# Varying an antibody Fv against thioredoxin

On this thioredoxin from Chloroflexota, the binder covers a patch of loops and helix around the active-site cysteines. The surface combines a tryptophan, prolines and aliphatic side chains with charged groups and exposed backbone.

Target sequence: MDNHANLFHVSDKDFKTKVLDSAEPVIVDFWATWCGPCRAIAPVYEKLSDKFQGKMGFAKMDVDQNLRTPGDYGIQAIPTIIVFKDGKEVHRMVGPHPARLEAEIEKVLATA

Starting Fv: VH: QVQLVQSGAEVKKPGASVKVSCKGSGYTFTDYYMHWVRQAPGQRLEWIGEINPKNGLAKYNQKFKGRVTLTVDISASTAYMELSSLRSEDTAVYYCARLVRSDDYMYLDIWGQGTLVTVSS VL: DVVMTQSPLSLPVTPGEPASISCRSSQSFPEDVAKSLLNWYLQKPGQSPQLLIYGVSNRASGVPDRFSGSGSGTDFTLKISRVEAEDVGVYYCMQDLLFSRTFGQGTKVEIK

Backbone model:
């Protein structure tokens, strides 16, 4: 998190401005510190944030600190990763395998 | 010894409110969400809501939204559930239960003894 | 919301014989997520519910090994290899979603 310029936290307070109002697509990882599968995705997510800098923003939302946004988007299990474009959800992955995450992102970006 | 001890049985009239307490002991109170579940006579268990004691954020089953308020008193290691505008259908045993979140799993490991709330005219 | 459907709702058994309880979720999740969400509780007569099985197949502390859980996707099963008199009560499956908890109707196990 710390050394990745394209990786940022979002909260219920700033979700609109940092995600929905973004000129570029933003992918959001809904996670929690106690979640083992969330920790398994984190290294790949961080690496991909560097790879897609300038093409897609990489956000994370801690569901223990934020209830409204996860509730509004029907998050039932974590990790859940959602791609937003032009203020709208365009892709959703529930419990994605780390090895498939890059391919799913490329697929979403290709279907602009 | 981890335990949850609830307040005693209550008899209420329709339209009144009830506040049930749940005191946790033997563990760090703020490390675990507290859940509330009820069981009307002869009925299934029904989830009421949950509260994160660290930040006081509560989420409610839609059926109870507007009538239920969950709170905590961290200094007393006590959670509270207040149900307002009581109806006869609210007659039930009310349970608190602690949520364990451990690596890949979430479950209610410790339950209070239950609090019978009877709503009758 | 997810609906959990148990069968049978009433299960009279003879001591020493096996018992099997089925639980079906109205919504499926990827395997790793699904196994972390499904738990079983037992409510013995006059008692609070107690955790029996967590994460589909993990026995809670103090639960005898005659209890076993299995399943994936939407279909889950609790088995008691040899029912004992102390096993009477109502068995509930529960899907433990991030922002909601949905119980099955319960299966009342009783001695014939």

Every structure here is computed rather than measured, as is every gain, loss or tie. Numbering is sequential along each chain, not by an antibody scheme. Binder residues are labelled VH or VL, and unlabelled residues belong to the target. Each trial builds on the reference, the best design so far.

## Trial 1: VL D32N

Q: What does VL D32N do in CDR-L1?

A: The modelled interface improves. The aspartate only grazes H97, whereas asparagine rests against G95. Nearby, VL V33 gains contact with I78, and VL A34 with W34. A neutral amide may be easier to settle against this uncharged surface than a carboxylate. The replacement is kept.

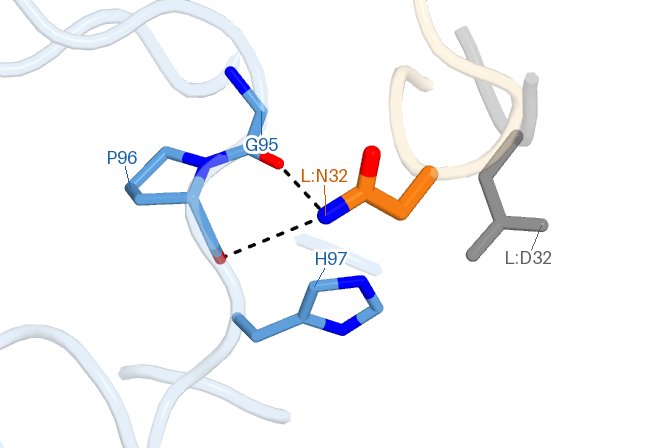
VL D32N near G95, P96 and H97, with the old side chain gray, the new one orange and target residues blue. These views use one predicted model apiece and draw its polar contacts as dashes; only those that persist from model to model count as bonds in the text.

## Trial 2: VH N52D and VH D103Y

Q: How do VH N52D and VH D103Y fare together?

A: Predicted binding is about the same, so the reference stays. In CDR-H2, VH 52 loses its faint contact with D64. In CDR-H3, VH 103 trades a salt bridge to R39 for packing against G36 and R39, while VL Q27 gains a hydrogen bond to Q76. Gains and losses may cancel.

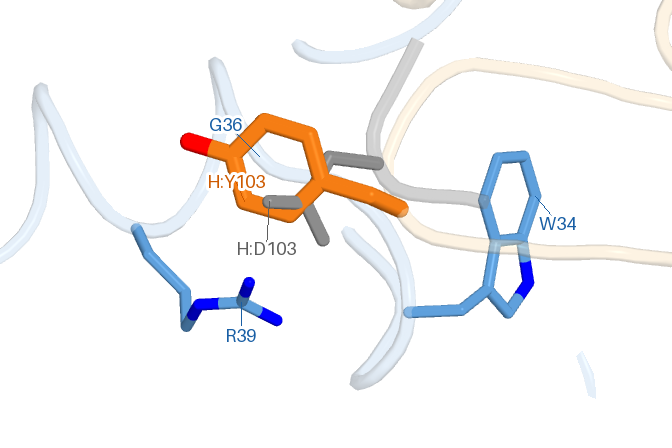
VH D103Y beside target W34, G36 and R39.

## Trial 3: VL V33I

Q: What comes of adding a carbon to CDR-L1 with VL V33I?

A: This variant is predicted to bind more tightly and becomes the reference. Valine lies against A77, I78 and V94, but isoleucine meets P37 and G95, perhaps fitting better through its longer reach. VL Q27 gains a hydrogen bond to Q76. In exchange, VL N32 loses its packing with G95, and VL A34 gives up both W34 and a backbone hydrogen bond to I78.

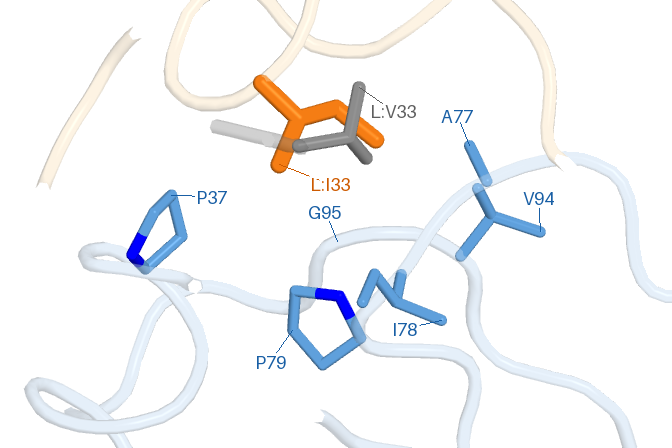
VL V33I among target P37, A77, I78, P79, V94 and G95.

## Trial 4: VH K59A

Q: What happens with VH K59A in CDR-H2?

A: The modelled interface deteriorates sharply, and lysine stays. In the reference it leans on L67, probably through the hydrocarbon stretch that alanine lacks. The variant cannot be placed reliably on the target, so this explanation is tentative.

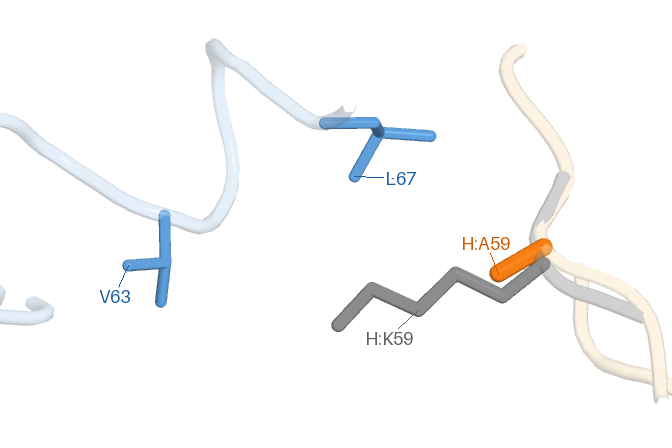
VH K59A laid onto the earlier design's pose, near target V63 and L67.

## Trial 5: VH D103Y and VL N32D

Q: How does VH D103Y do alongside VL N32D?

A: The pair is predicted to bind much more weakly and is dropped. Tyrosine keeps a backbone hydrogen bond to G36 and again swaps the R39 salt bridge for packing. VL 32 loses its hydrogen bond to the G95 backbone, and VL I33 leaves P37. Trial 1 casts suspicion on the aspartate, though neither replacement is isolated here.

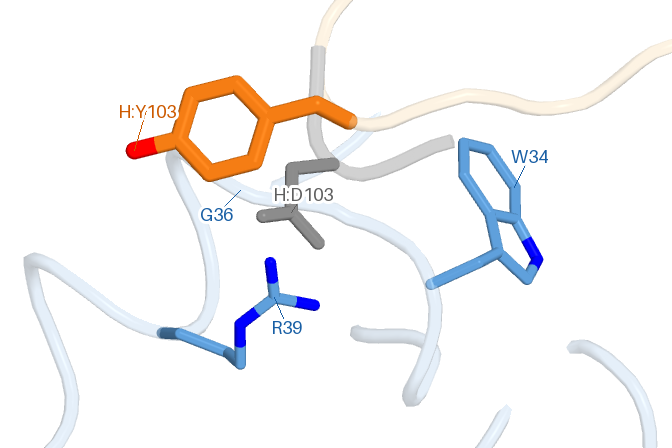
VH D103Y with target W34, G36 and R39.

## Trial 6: VL F99H

Q: What does exchanging rings with VL F99H do in CDR-L3?

A: The modelled interface deteriorates, so phenylalanine remains. It sits against P70 and G71, whereas histidine only brushes V63 and L67. CDR-L1 contacts also shift: VL N32 packs against G95, and VL I33 moves from P37 to A77 and I78. The smaller, more polar ring probably suits this nonpolar patch less well.

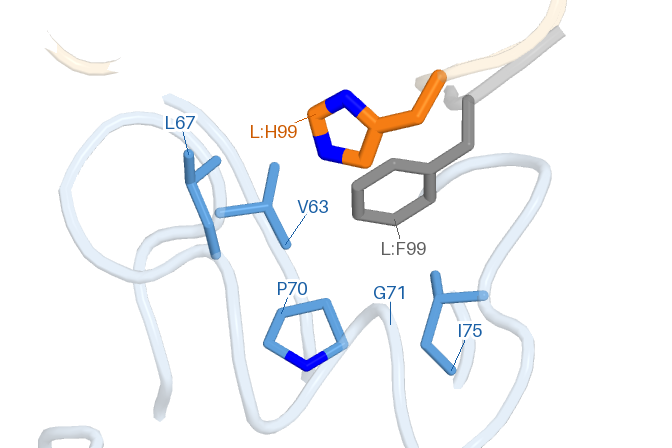
VL F99H among target V63, L67, P70, G71 and I75.

## Trial 7: VH R101V

Q: What follows from VH R101V in CDR-H3?

A: Predicted binding is far weaker, and the reference stands. Arginine lies against W34 and forms a salt bridge with D64. No dependable pose emerges for the variant, but a short, uncharged valine presumably cannot do both jobs.

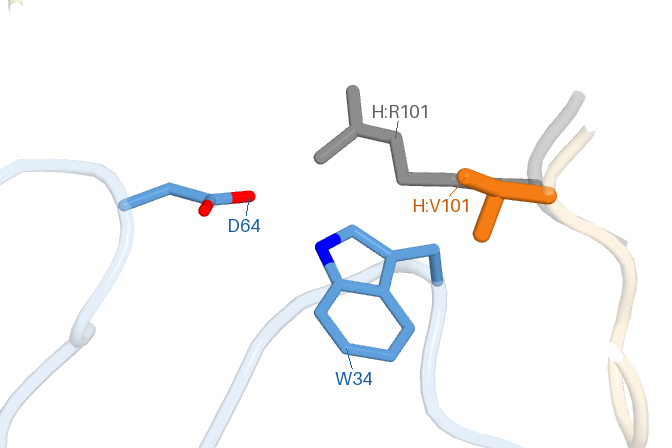
VH R101V beside target W34 and D64.

## Trial 8: VL D96L and VL R101S

Q: What if VL D96L and VL R101S remove two charges from CDR-L3?

A: The modelled interface improves, and both are carried forward. Neither position touches the target consistently, before or after, although VL F99 gains contact with L67. An effect on loop shape is possible, but direct contacts do not explain the result, and neither replacement can be credited alone.

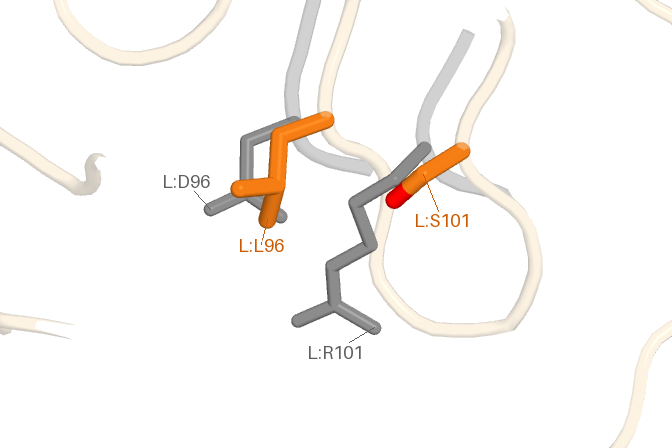
VL D96L and VL R101S, with no target residue close enough to draw.

## Trial 9: VH S102F and VH D103L

Q: How does CDR-H3 take the hydrophobic pair VH S102F and VH D103L?

A: The design is predicted to bind more weakly and is set aside. VH 102 loses its glancing contact with W34. Leucine at VH 103 merely skims W34, giving up the R39 salt bridge and the G36 backbone bond. VH D104 picks up a hydrogen bond to that backbone, apparently too little to compensate.

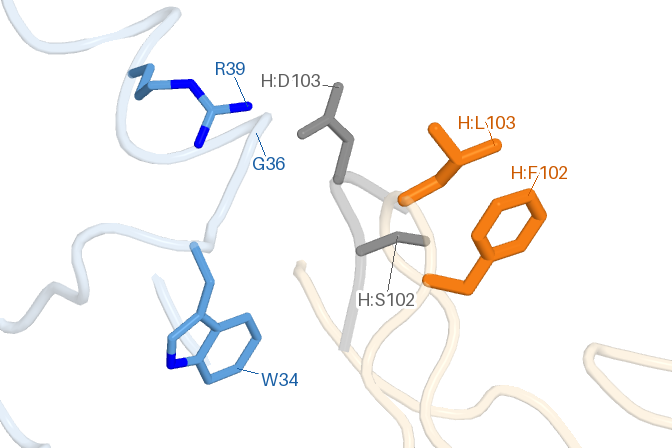
VH D103L and VH S102F near target W34, G36 and R39.

## Trial 10: VH Y33T and VH D104R

Q: What is the effect of VH Y33T with VH D104R?

A: The modelled interface holds roughly level, and neither is adopted. Threonine in CDR-H1 loses the tyrosine's hydrogen bond to D64, while arginine in CDR-H3 settles against P37, which aspartate hardly reaches. The changes may offset each other, or both may matter little.

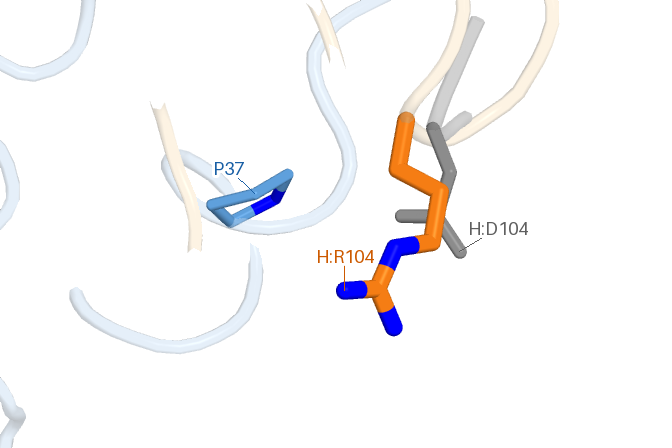
VH D104R next to target P37.

## Trial 11: VH R101V

Q: How does VH R101V fare now that the reference carries VL D96L and VL R101S?

A: It is predicted to bind more weakly, so arginine stays. Valine still meets W34 but has no salt bridge to D64, and VH D103 loses its links to G36 and R39. VL I33 shifts from G95 to A77, while VL A34 gains W34 packing and a backbone bond to I78. Arginine may therefore help position its loop as well as pair with D64.

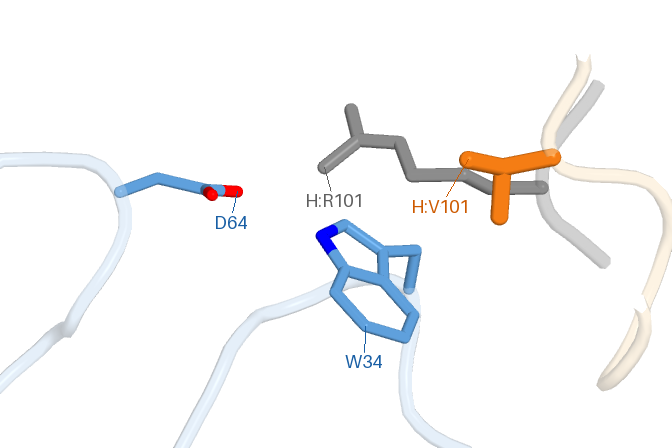
VH R101V with target W34 and D64.

## Trial 12: VH S102L

Q: What does VH S102L do on its own?

A: Predicted binding hardly changes, and the reference is retained. Serine's slight contact with W34 disappears, and the hydrogen bond to the G36 backbone passes from VH D103 to VH D104. This side chain seems to contribute little directly.

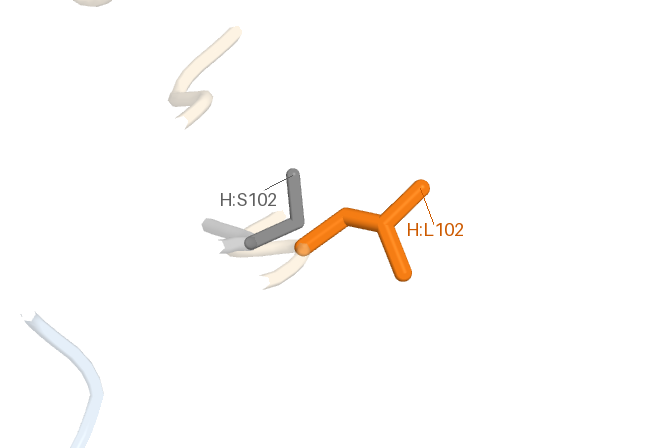
VH S102L, with no target residue near enough to show.

## Trial 13: VH D103Y and VL A34V

Q: Where does pairing VH D103Y with VL A34V lead?

A: The modelled interface is about as good as before, so neither is kept. Tyrosine retains the backbone bond to G36 and packs there, but forfeits the R39 salt bridge. Unlike alanine, valine nestles against W34, C35 and I78, bonding backbone to backbone with I78. VL I33 moves from G95 to A77 and I78. The added packing may balance the lost charge pair.

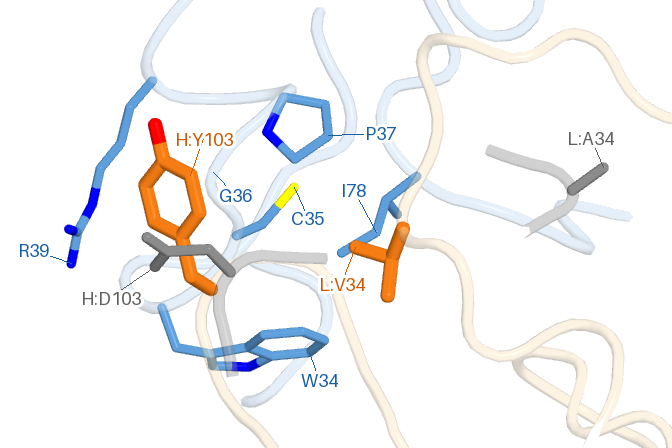
VH D103Y and VL A34V among target W34, C35, G36, P37, R39 and I78.

## Trial 14: VL L97S

Q: What happens with VL L97S in CDR-L3?

A: The variant is predicted to bind far more weakly, and leucine stays. Both side chains contact Q76. VL Q27 loses its hydrogen bond to Q76, while VH D104 gains packing with P37. These modest shifts do not explain so large a drop, though leucine's bulk may support the surrounding loops.

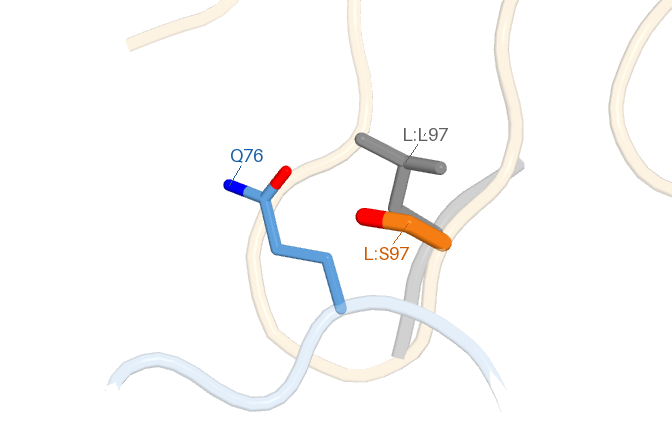
VL L97S beside target Q76.

## Trial 15: VH N52S

Q: How does CDR-H2 respond to VH N52S?

A: Expected binding is essentially unchanged, and the reference stands. Asparagine makes only marginal contact with D64 and serine has no lasting contact, so there is probably little to lose.

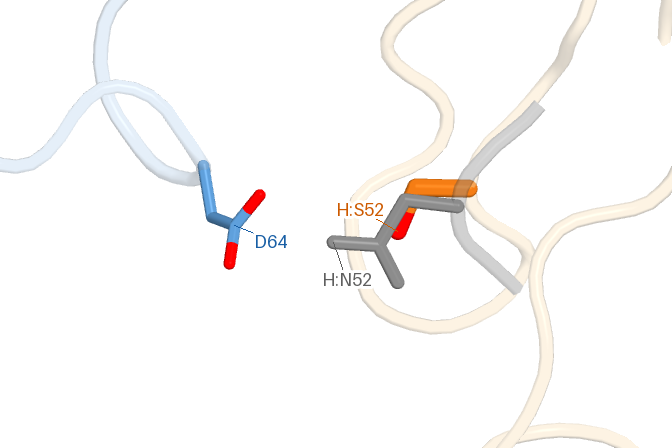
VH N52S near target D64.

## Trial 16: VH A58V

Q: What does the bulkier VH A58V do in CDR-H2?

A: The modelled interface stays much the same, and alanine remains. Either residue just brushes L67, suggesting that the extra bulk finds nothing to fill.

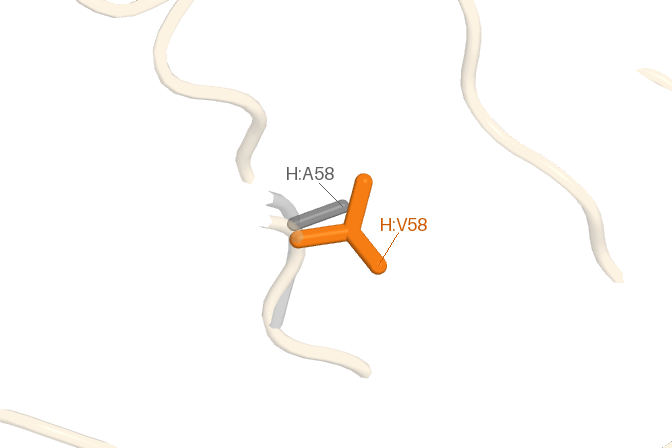
VH A58V, with no target residue within drawing range.

## The best design and what this target wants

The best design comes from trial 8 and carries VL D32N, VL V33I, VL D96L and VL R101S. It is predicted to bind far more tightly than the start, with moderate confidence in the modelled interface.

Final Fv: VH: QVQLVQSGAEVKKPGASVKVSCKGSGYTFTDYYMHWVRQAPGQRLEWIGEINPKNGLAKYNQKFKGRVTLTVDISASTAYMELSSLRSEDTAVYYCARLVRSDDYMYLDIWGQGTLVTVSS VL: DVVMTQSPLSLPVTPGEPASISCRSSQSFPENIAKSLLNWYLQKPGQSPQLLIYGVSNRASGVPDRFSGSGSGTDFTLKISRVEAEDVGVYYCMQLLLFSSTFGQGTKVEIK

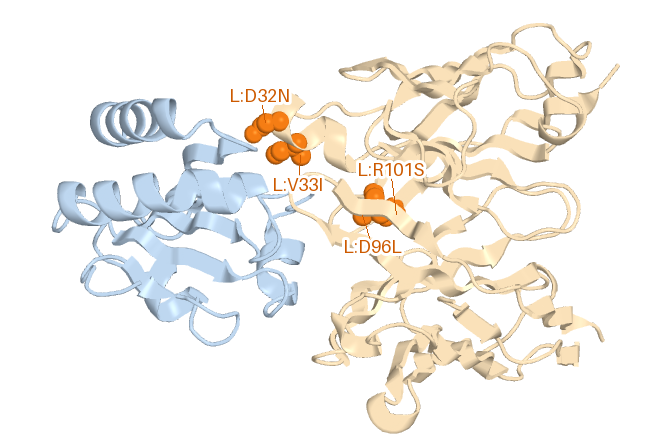
The whole final complex, with the target pale blue, the binder pale orange and side chains that differ from the start as orange spheres.

On VH, the predictions favor arginine at 101, spanning W34 and D64, and lysine at 59 against L67. VH M106 adds packing with W34, VH L57 meets Q65 and L67, and VH Y33 and VH N55 hydrogen-bond to D64. VH D103 engages G36 and R39, although tyrosine is tolerated there in some combinations.

On VL, they favor mostly uncharged, hydrophobic residues: asparagine at 32 and isoleucine at 33 beside G95, leucine at 97 against Q76, and phenylalanine at 99 over L67, P70 and G71. VL F29, VL P30 and VL L98 also line the interface but are untested. VL L96 and VL S101 are favored as a pair, apparently indirectly.

The predictions argue against shortening VH K59 or VH R101, putting smaller polar residues at VL 97 or VL 99, restoring aspartate at VL 32, or making VH 102 and VH 103 hydrophobic together.